# Designing a minibinder for an Escherichia coli helix-turn-helix protein

The target is a helix-turn-helix domain-containing protein from Escherichia coli, or possibly one domain of it.

Target sequence: MSLVEQQENINIYESALFVLLDYLNDQKQLLSVLFCGLNNYSLRVEAIVAADPAKKWYLSDVASVLCISASQLKRKLHSEGTGFSQIITEVRMKRAISLMKCGNGNIFVVARECGYNSLSYFILSFRKYYSVTPCQWLKQYGIKDTTGDG

Starting binder sequence: SNSDWVKGFSPKTRRFRARQYSLQIKVLRFVIRDKKSIIRMMRKMGMPKMLIKLQELNLSDLKRRLRMTKEMRRAVAA

Folding the sequences together gives this model.
Amino acid sequence: MSLVEQQENINIYESALFVLLDYLNDQKQLLSVLFCGLNNYSLRVEAIVAADPAKKWYLSDVASVLCISASQLKRKLHSEGTGFSQIITEVRMKRAISLMKCGNGNIFVVARECGYNSLSYFILSFRKYYSVTPCQWLKQYGIKDTTGDG
Amino acid sequence: SNSDWVKGFSPKTRRFRARQYSLQIKVLRFVIRDKKSIIRMMRKMGMPKMLIKLQELNLSDLKRRLRMTKEMRRAVAA
């Protein structure tokens, strides 16, 4: 077995490990909603949105889950130095990386699964957030995490 | 297909990706089963509806991810 074949086998298990780690992280975040002794509404909103990043979340949807008004939630997030759309973007960009790390090279599908209706807008948002395009990231990650294949 | 992202993949790349997706599918089936069991337990325990609803949303998300991963495997196997 060549060194390239050994690395390929390791990379196969690595992608499955990322799926499991994503699941465990989701469970951890969902549990944080249960332990609502936290006064940090940003973390609570992040946990709720992360349950389904592709869902079209409105501020009122999340406020309803938290049993407060949309106005109150907006004020709480502002006092914490953030905003609802900022948190949505952060969660969706993390989801994009997760899908791409799991071998999803279909940027159109990644954008859709992150809740974007426009591929162009997804690419712009991704570049703004990560300073590289999704294609550039895939080339960089593929070279780093995949050997002798292409 | 709405994507040609597999166009130009070598047979070696296609086999590598197919193995990746097959293992991911096994993990996804396991965690979906685990999530369903968690939801059933939470209902029996009388946990708040809000928390059960979040778990149900996450189950739907896992099911979408399973479907997406199956589609990707089919694409590289074609």

All structures and outcomes here are computed predictions about the interface, not measurements.

## The binder's helix 2 and the far end of helix 3

Trial 1. What does T13→E + Q24→M do to the starting design, the first baseline? In binder helix 2, T13 has no steady partner, while Q24 hydrogen-bonds to the target's S15 and C102 backbone and rests against its A16 and V19.

Result: Predicted binding is greatly reduced, and the variant cannot be placed reliably on the target. Methionine cannot reproduce glutamine's hydrogen bonds, a plausible cause, although the new glutamate may contribute.

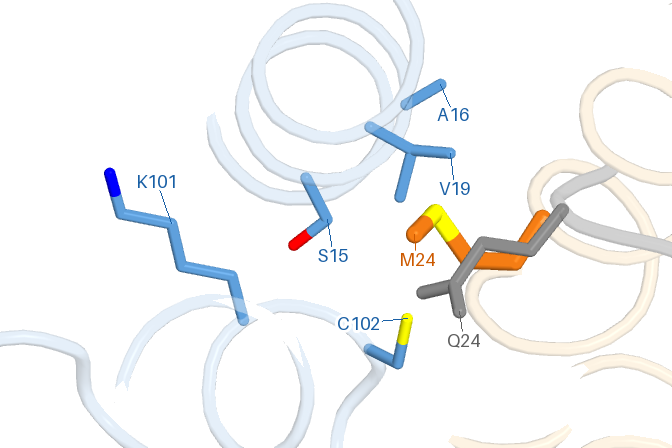
Q24→M beside target S15, A16, V19 and C102, with the old side chain gray, the new one orange and target residues blue. Dashes in these pictures mark polar contacts in a single prediction; some don't hold up in repeat predictions, and the text doesn't count them.

Trial 2. How does D34→H fare? Farther along helix 2, D34 lies against target Y23 and hydrogen-bonds to it.

Result: The variant is a better predicted binder and becomes the baseline. H34 keeps both interactions, and its ring may suit tyrosine better than a carboxylate does. Elsewhere, binder Q20 now meets target I143, and binder M47 meets target L34.

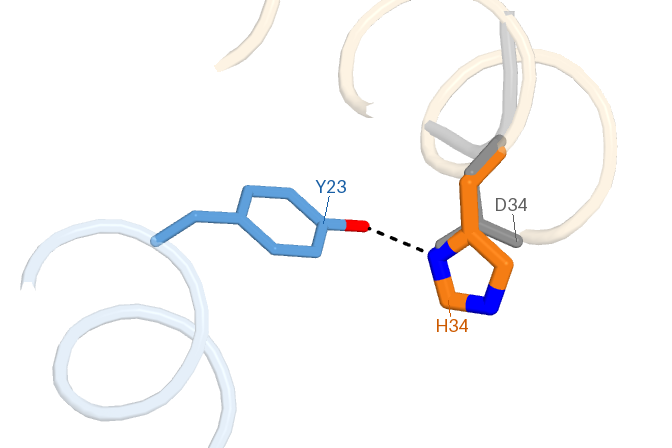
D34→H next to target Y23.

Trial 3. What follows from R19→N + R65→L? R19 in helix 2 touches target I12. R65 in helix 3 forms a salt bridge with the target's D22, hydrogen-bonds to its S98, touches its L99 and sits near its similarly charged R95.

Result: The pair is predicted to be severely damaging, leaving no dependable binding arrangement. Leucine cannot pair with target D22, which may matter, but shortening R19 could also be costly.

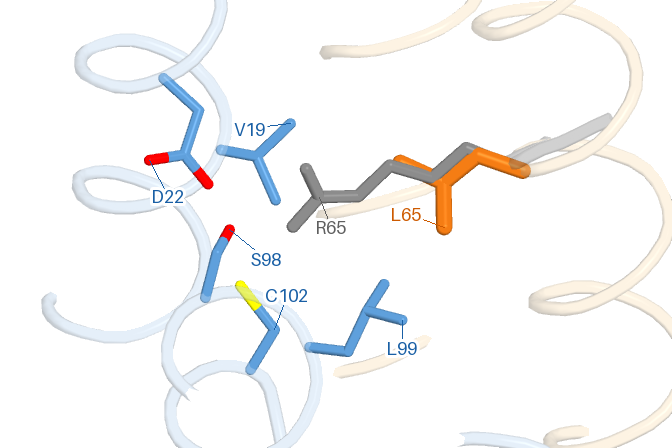
R65→L, overlaid on the baseline's pose, near target D22, S98 and L99.

## The early turns of helices 2 and 3

Trial 4. What is the effect of L51→M + Q55→N? In helix 3, L51 contacts target L34, while Q55 only grazes target Q27 and L30.

Result: Predicted binding is improved, and both mutations are carried forward. M51 reaches target V33 as well as L34, while N55 stays marginal. Binder N58 gains hydrogen bonds to target D26 and Q27, though some packing elsewhere is lost. Methionine's reach may suit this hydrophobic patch, but neither mutation is tested alone.

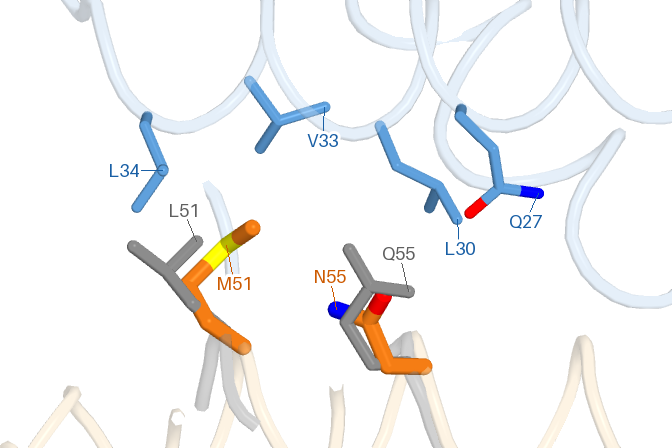
L51→M + Q55→N with target Q27, L30, V33 and L34.

Trial 5. How does F16→M + L54→M compare with the baseline? F16 in helix 2 covers target E8, N11 and I12, and L54 in helix 3 nestles against target L30 and I48.

Result: This is a much poorer predicted binder. M16 retains only target E8, while M54 keeps target I48 but trades L30 for V33 and V65. Losing the broad aromatic face, leucine's particular shape, or both probably loosens the fit.

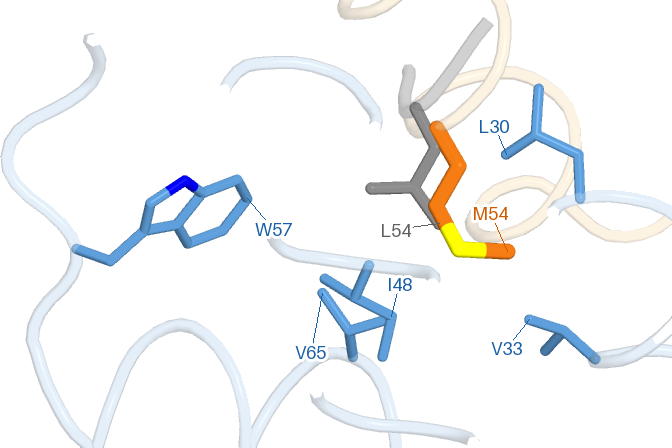
L54→M among target L30, V33, I48 and V65.

Trial 6. What happens with K12→N + R19→Y? In helix 2, K12 makes a salt bridge with target E8, and R19 hydrogen-bonds to target N9 while leaning on target I12.

Result: Predicted binding is reduced. N12 has no lasting contact, and Y19 keeps target I12 without the hydrogen bond. Long, positively charged side chains seem better suited to this polar edge.

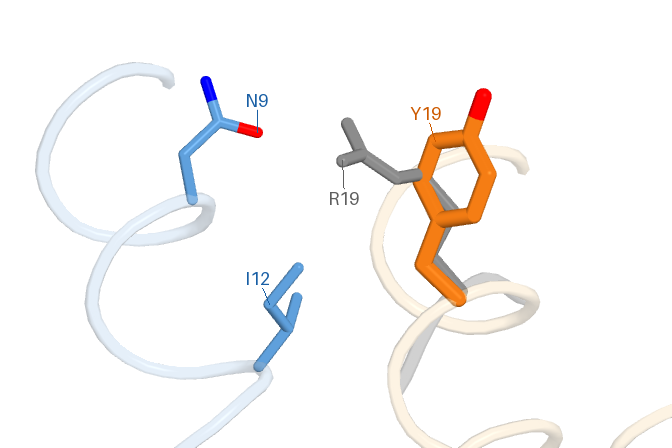
R19→Y beside target N9 and I12.

## The middle of helix 3 and the face of helix 2

Trial 7. What does K35→F + R64→N change? K35 in helix 2 lies along target Y23 and hydrogen-bonds to target Q27. R64 in helix 3 forms salt bridges with target D52 and E113.

Result: Predicted binding is sharply reduced, and no trustworthy complex emerges. Phenylalanine cannot supply lysine's hydrogen bond, nor asparagine arginine's charge, so either loss could be responsible.

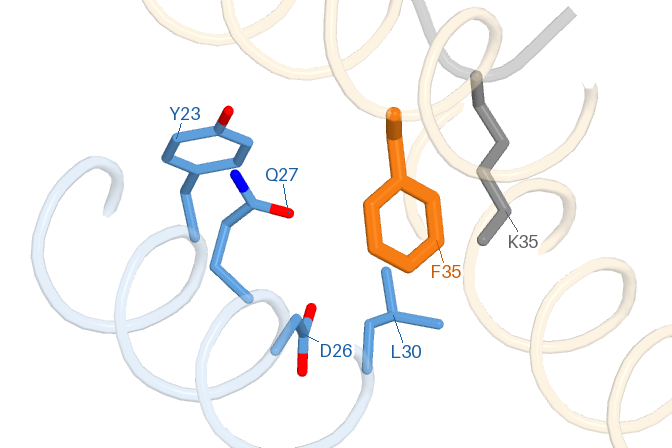
K35→F near target Y23, D26, Q27 and L30.

Trial 8. Where does R17→T + L54→I lead? R17 in helix 2 hydrogen-bonds to the backbone of target G103, and L54 sits against target L30 and I48.

Result: The combination is predicted to be highly damaging. T17 has no steady partner, I54 merely brushes target L30, and binder N58 loses its hydrogen bond to target D26. Threonine is probably too short, and isoleucine's branch near the backbone may fit poorly where leucine fits well.

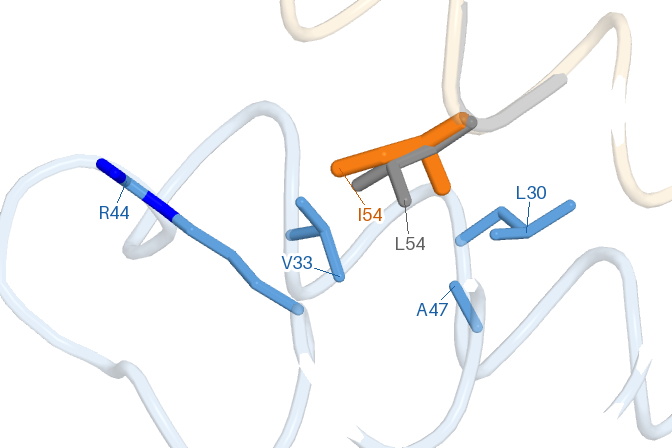
L54→I, with the old binder overlaid on the new pose, near target L30, V33, R44 and A47.

Trial 9. How does R17→M + R64→H turn out? In the baseline, R17 bonds to the target's G103 backbone, and R64 pairs with the acidic target residues D52 and E113.

Result: The variant is a far poorer predicted binder whose placement is uncertain. Methionine's side chain cannot donate a hydrogen bond, and histidine is shorter than arginine and mostly neutral. The earlier mutations at these positions also suggest useful arginines, though none isolates one.

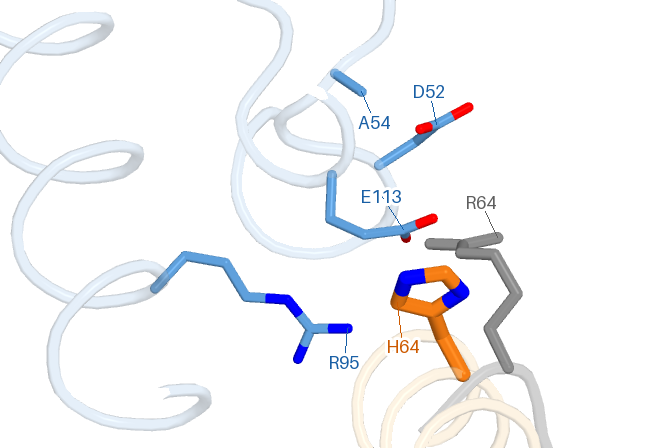
R64→H with target D52, A54, R95 and E113.

Trial 10. What does D61→N do alone? D61 in helix 3 has a salt bridge with target R95 but lies near the negative charges of target D26 and D52.

Result: Predicted binding is essentially unchanged, so the baseline keeps D61. N61 hydrogen-bonds to target R95, and relief from repulsion may roughly offset the lost salt bridge.

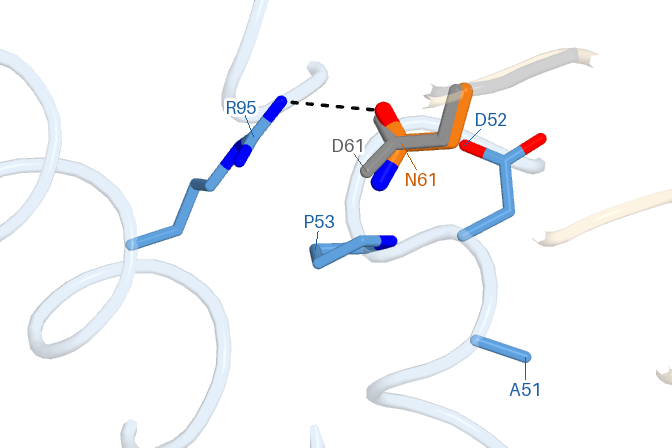
D61→N beside target A51, D52, P53 and R95.

Trial 11. What comes of L57→H + N58→V? In helix 3, L57 rests on target W57, while N58 hydrogen-bonds to target D26 and Q27 and touches target L30.

Result: Predicted binding is greatly reduced. H57 contacts target K55 instead, and V58 contacts target A51 with no hydrogen bonds. The pair likely mismatches both sites, bringing polarity to a hydrophobic contact and removing it from a polar one.

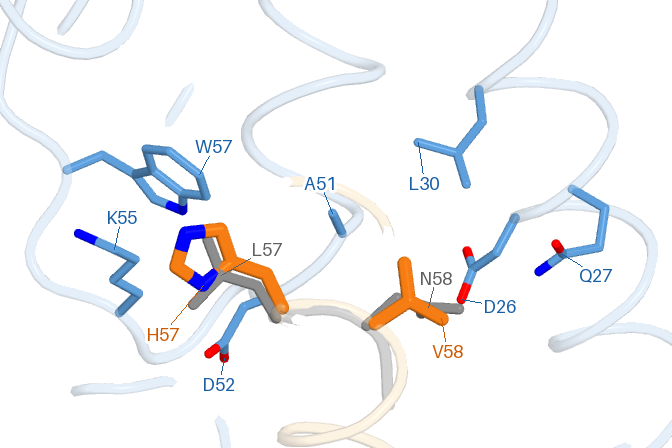
L57→H + N58→V among target D26, Q27, A51, K55 and W57.

Trial 12. How does the binder respond to L28→G + R65→L? L28 in helix 2 touches target V19, and R65 pairs with target D22 close to target R95.

Result: These mutations are predicted to be very damaging, and the binder finds no reliable position. Glycine removes a packing side chain and tends to destabilize helices. The salt bridge to target D22 is again impossible, so either mutation may be to blame.

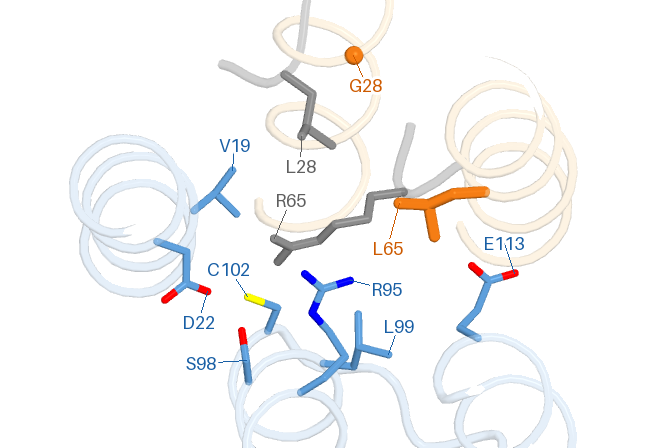
L28→G + R65→L, overlaid on the baseline's pose, near target V19, D22, R95 and L99.

## The opening stretch of helix 2

Trial 13. What is the effect of K12→R + Q20→R? K12 forms a salt bridge with target E8, and Q20 lies against target I12 and S15.

Result: The pair is predicted to be advantageous and enters the baseline. R12 preserves the salt bridge, while R20 keeps its packing and adds a hydrogen bond to target N11. Binder Q24 and R65 regain packing with target S15 and L99 respectively, though binder N58 loses its bond to target D26. Arginine's reach may help, but the credit cannot be divided.

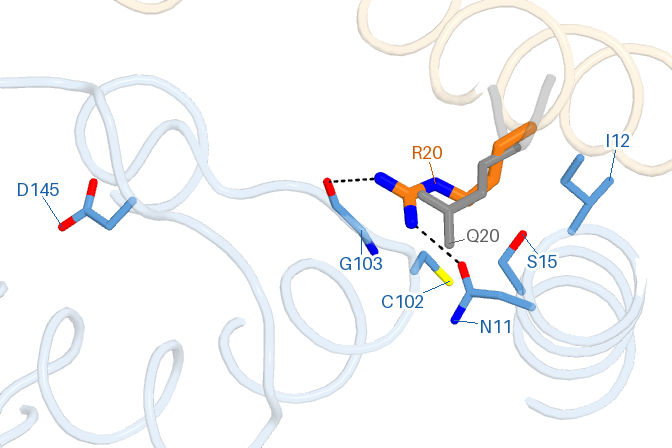
Q20→R beside target N11, I12, S15 and G103.

Trial 14. What happens with F16→E + L23→I? F16 spans target E8, N11 and I12, while L23 fits against target I12, Y13 and A16.

Result: This is a much poorer predicted binder. E16 scarcely reaches target I12, I23 loses target Y13, and binder R19 loses its hydrogen bond to target N9. As in trial 5, removing the ring may cost packing, here perhaps compounded by repulsion from target E8 and isoleucine's different shape.

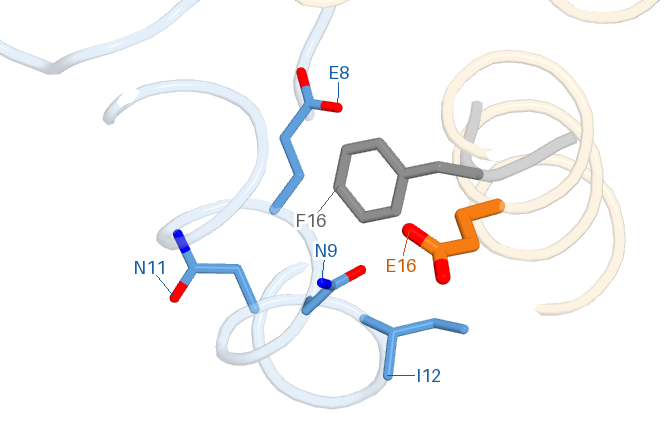
F16→E with target E8, N9, N11 and I12.

## Either side of the loop between helices 2 and 3

Trial 15. How does K44→R fare? K44, late in helix 2, has no consistent contact with the target.

Result: The mutation is predicted to be tolerated, with no real gain, and is not kept. R44 also lacks a partner, which probably explains the neutral outcome, although binder R17 gains a salt bridge with target D145.

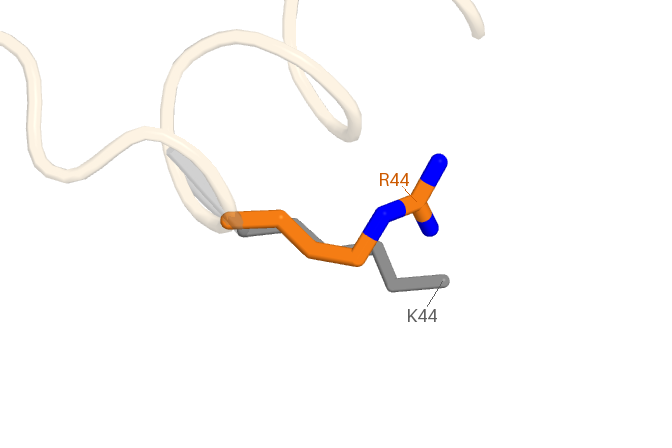
K44→R, with no target residue near enough to be drawn.

Trial 16. What does M50→N + K53→F do? Early in helix 3, M50 touches target V65, while K53 has no steady partner.

Result: Predicted binding is improved, making this the new baseline. N50 stays against target V65 and hydrogen-bonds to its backbone, while F53 just grazes the same residue. Binder Y21 gains a hydrogen bond to target N104, and binder R64 to the backbone of target R112. The added bonds may explain the gain, but neither mutation is isolated.

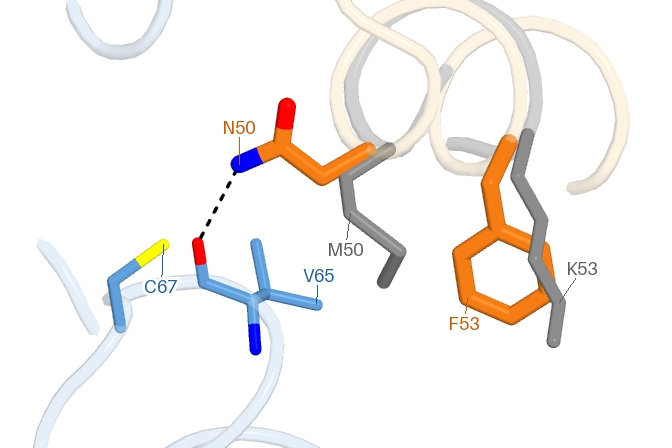
M50→N + K53→F near target V65 and C67.

Trial 17. What follows from K35→R? K35 in helix 2 lies against target Y23 and Q27, hydrogen-bonding to the latter.

Result: Predicted binding is about the same, and K35 stays. R35 keeps the packing with target Y23 and the hydrogen bond to target Q27, suggesting that either long, basic side chain serves. Elsewhere, binder R19 gains a salt bridge with target E8, while binder N58 loses its bond to target Q27.

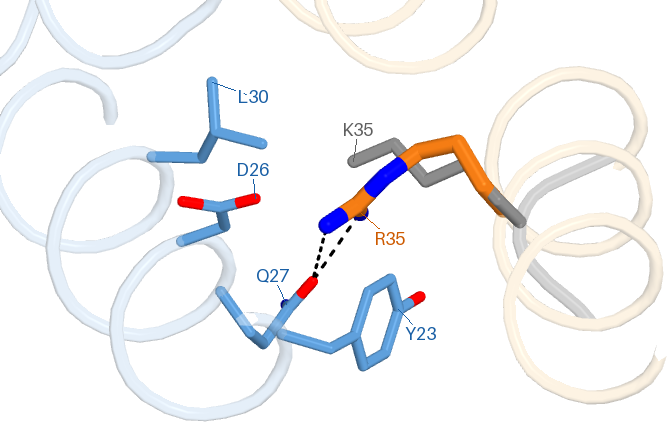
K35→R beside target Y23, D26, Q27 and L30.

## The whole interface

The best design comes from trial 16 and carries K12→R + Q20→R + D34→H + M50→N + L51→M + K53→F + Q55→N. It is a far better predicted binder than the start, with a confidently modelled interface.

Final binder sequence: SNSDWVKGFSPRTRRFRARRYSLQIKVLRFVIRHKKSIIRMMRKMGMPKNMIFLNELNLSDLKRRLRMTKEMRRAVAA

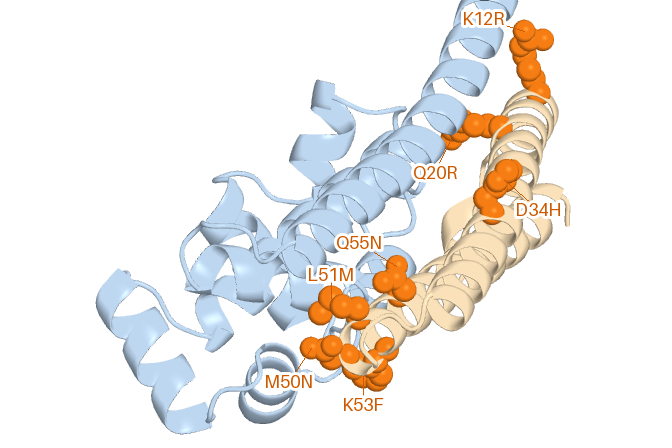
The final complex, with the target pale blue, the binder pale orange and side chains that differ from the start as orange spheres.

Since most mutations come in pairs, preferences at single positions are largely inferred. On binder helix 2, the predictions favor aromatic F16 and aliphatic L23 and L28 along the target's I12, A16 and V19. Around them they favor long polar side chains: R12, R19 and R20 for target E8, N9 and N11, Q24 for target S15 and C102, and lysine or arginine at 35 for target Q27. Histidine is preferred to aspartate at 34, and R17 seems worth keeping, although neither H34 nor R17 shows a steady contact in the final model.

On binder helix 3, the predictions favor M51, L54 and L57 against the hydrophobic surface formed by target L30, V33, L34, I48 and W57. Binder N50 and N58 supply hydrogen bonds, while R64 and R65 meet the negative charges of target E113 and D22. Binder position 61 accepts aspartate or asparagine.

The predictions argue against removing charges that face the target's acidic residues, replacing hydrogen-bonding side chains with hydrophobic ones, and giving up the ring at binder position 16. Even conservative swaps deserve caution in packed sites, since every variant that replaces binder L23 or L54 is a much poorer predicted binder.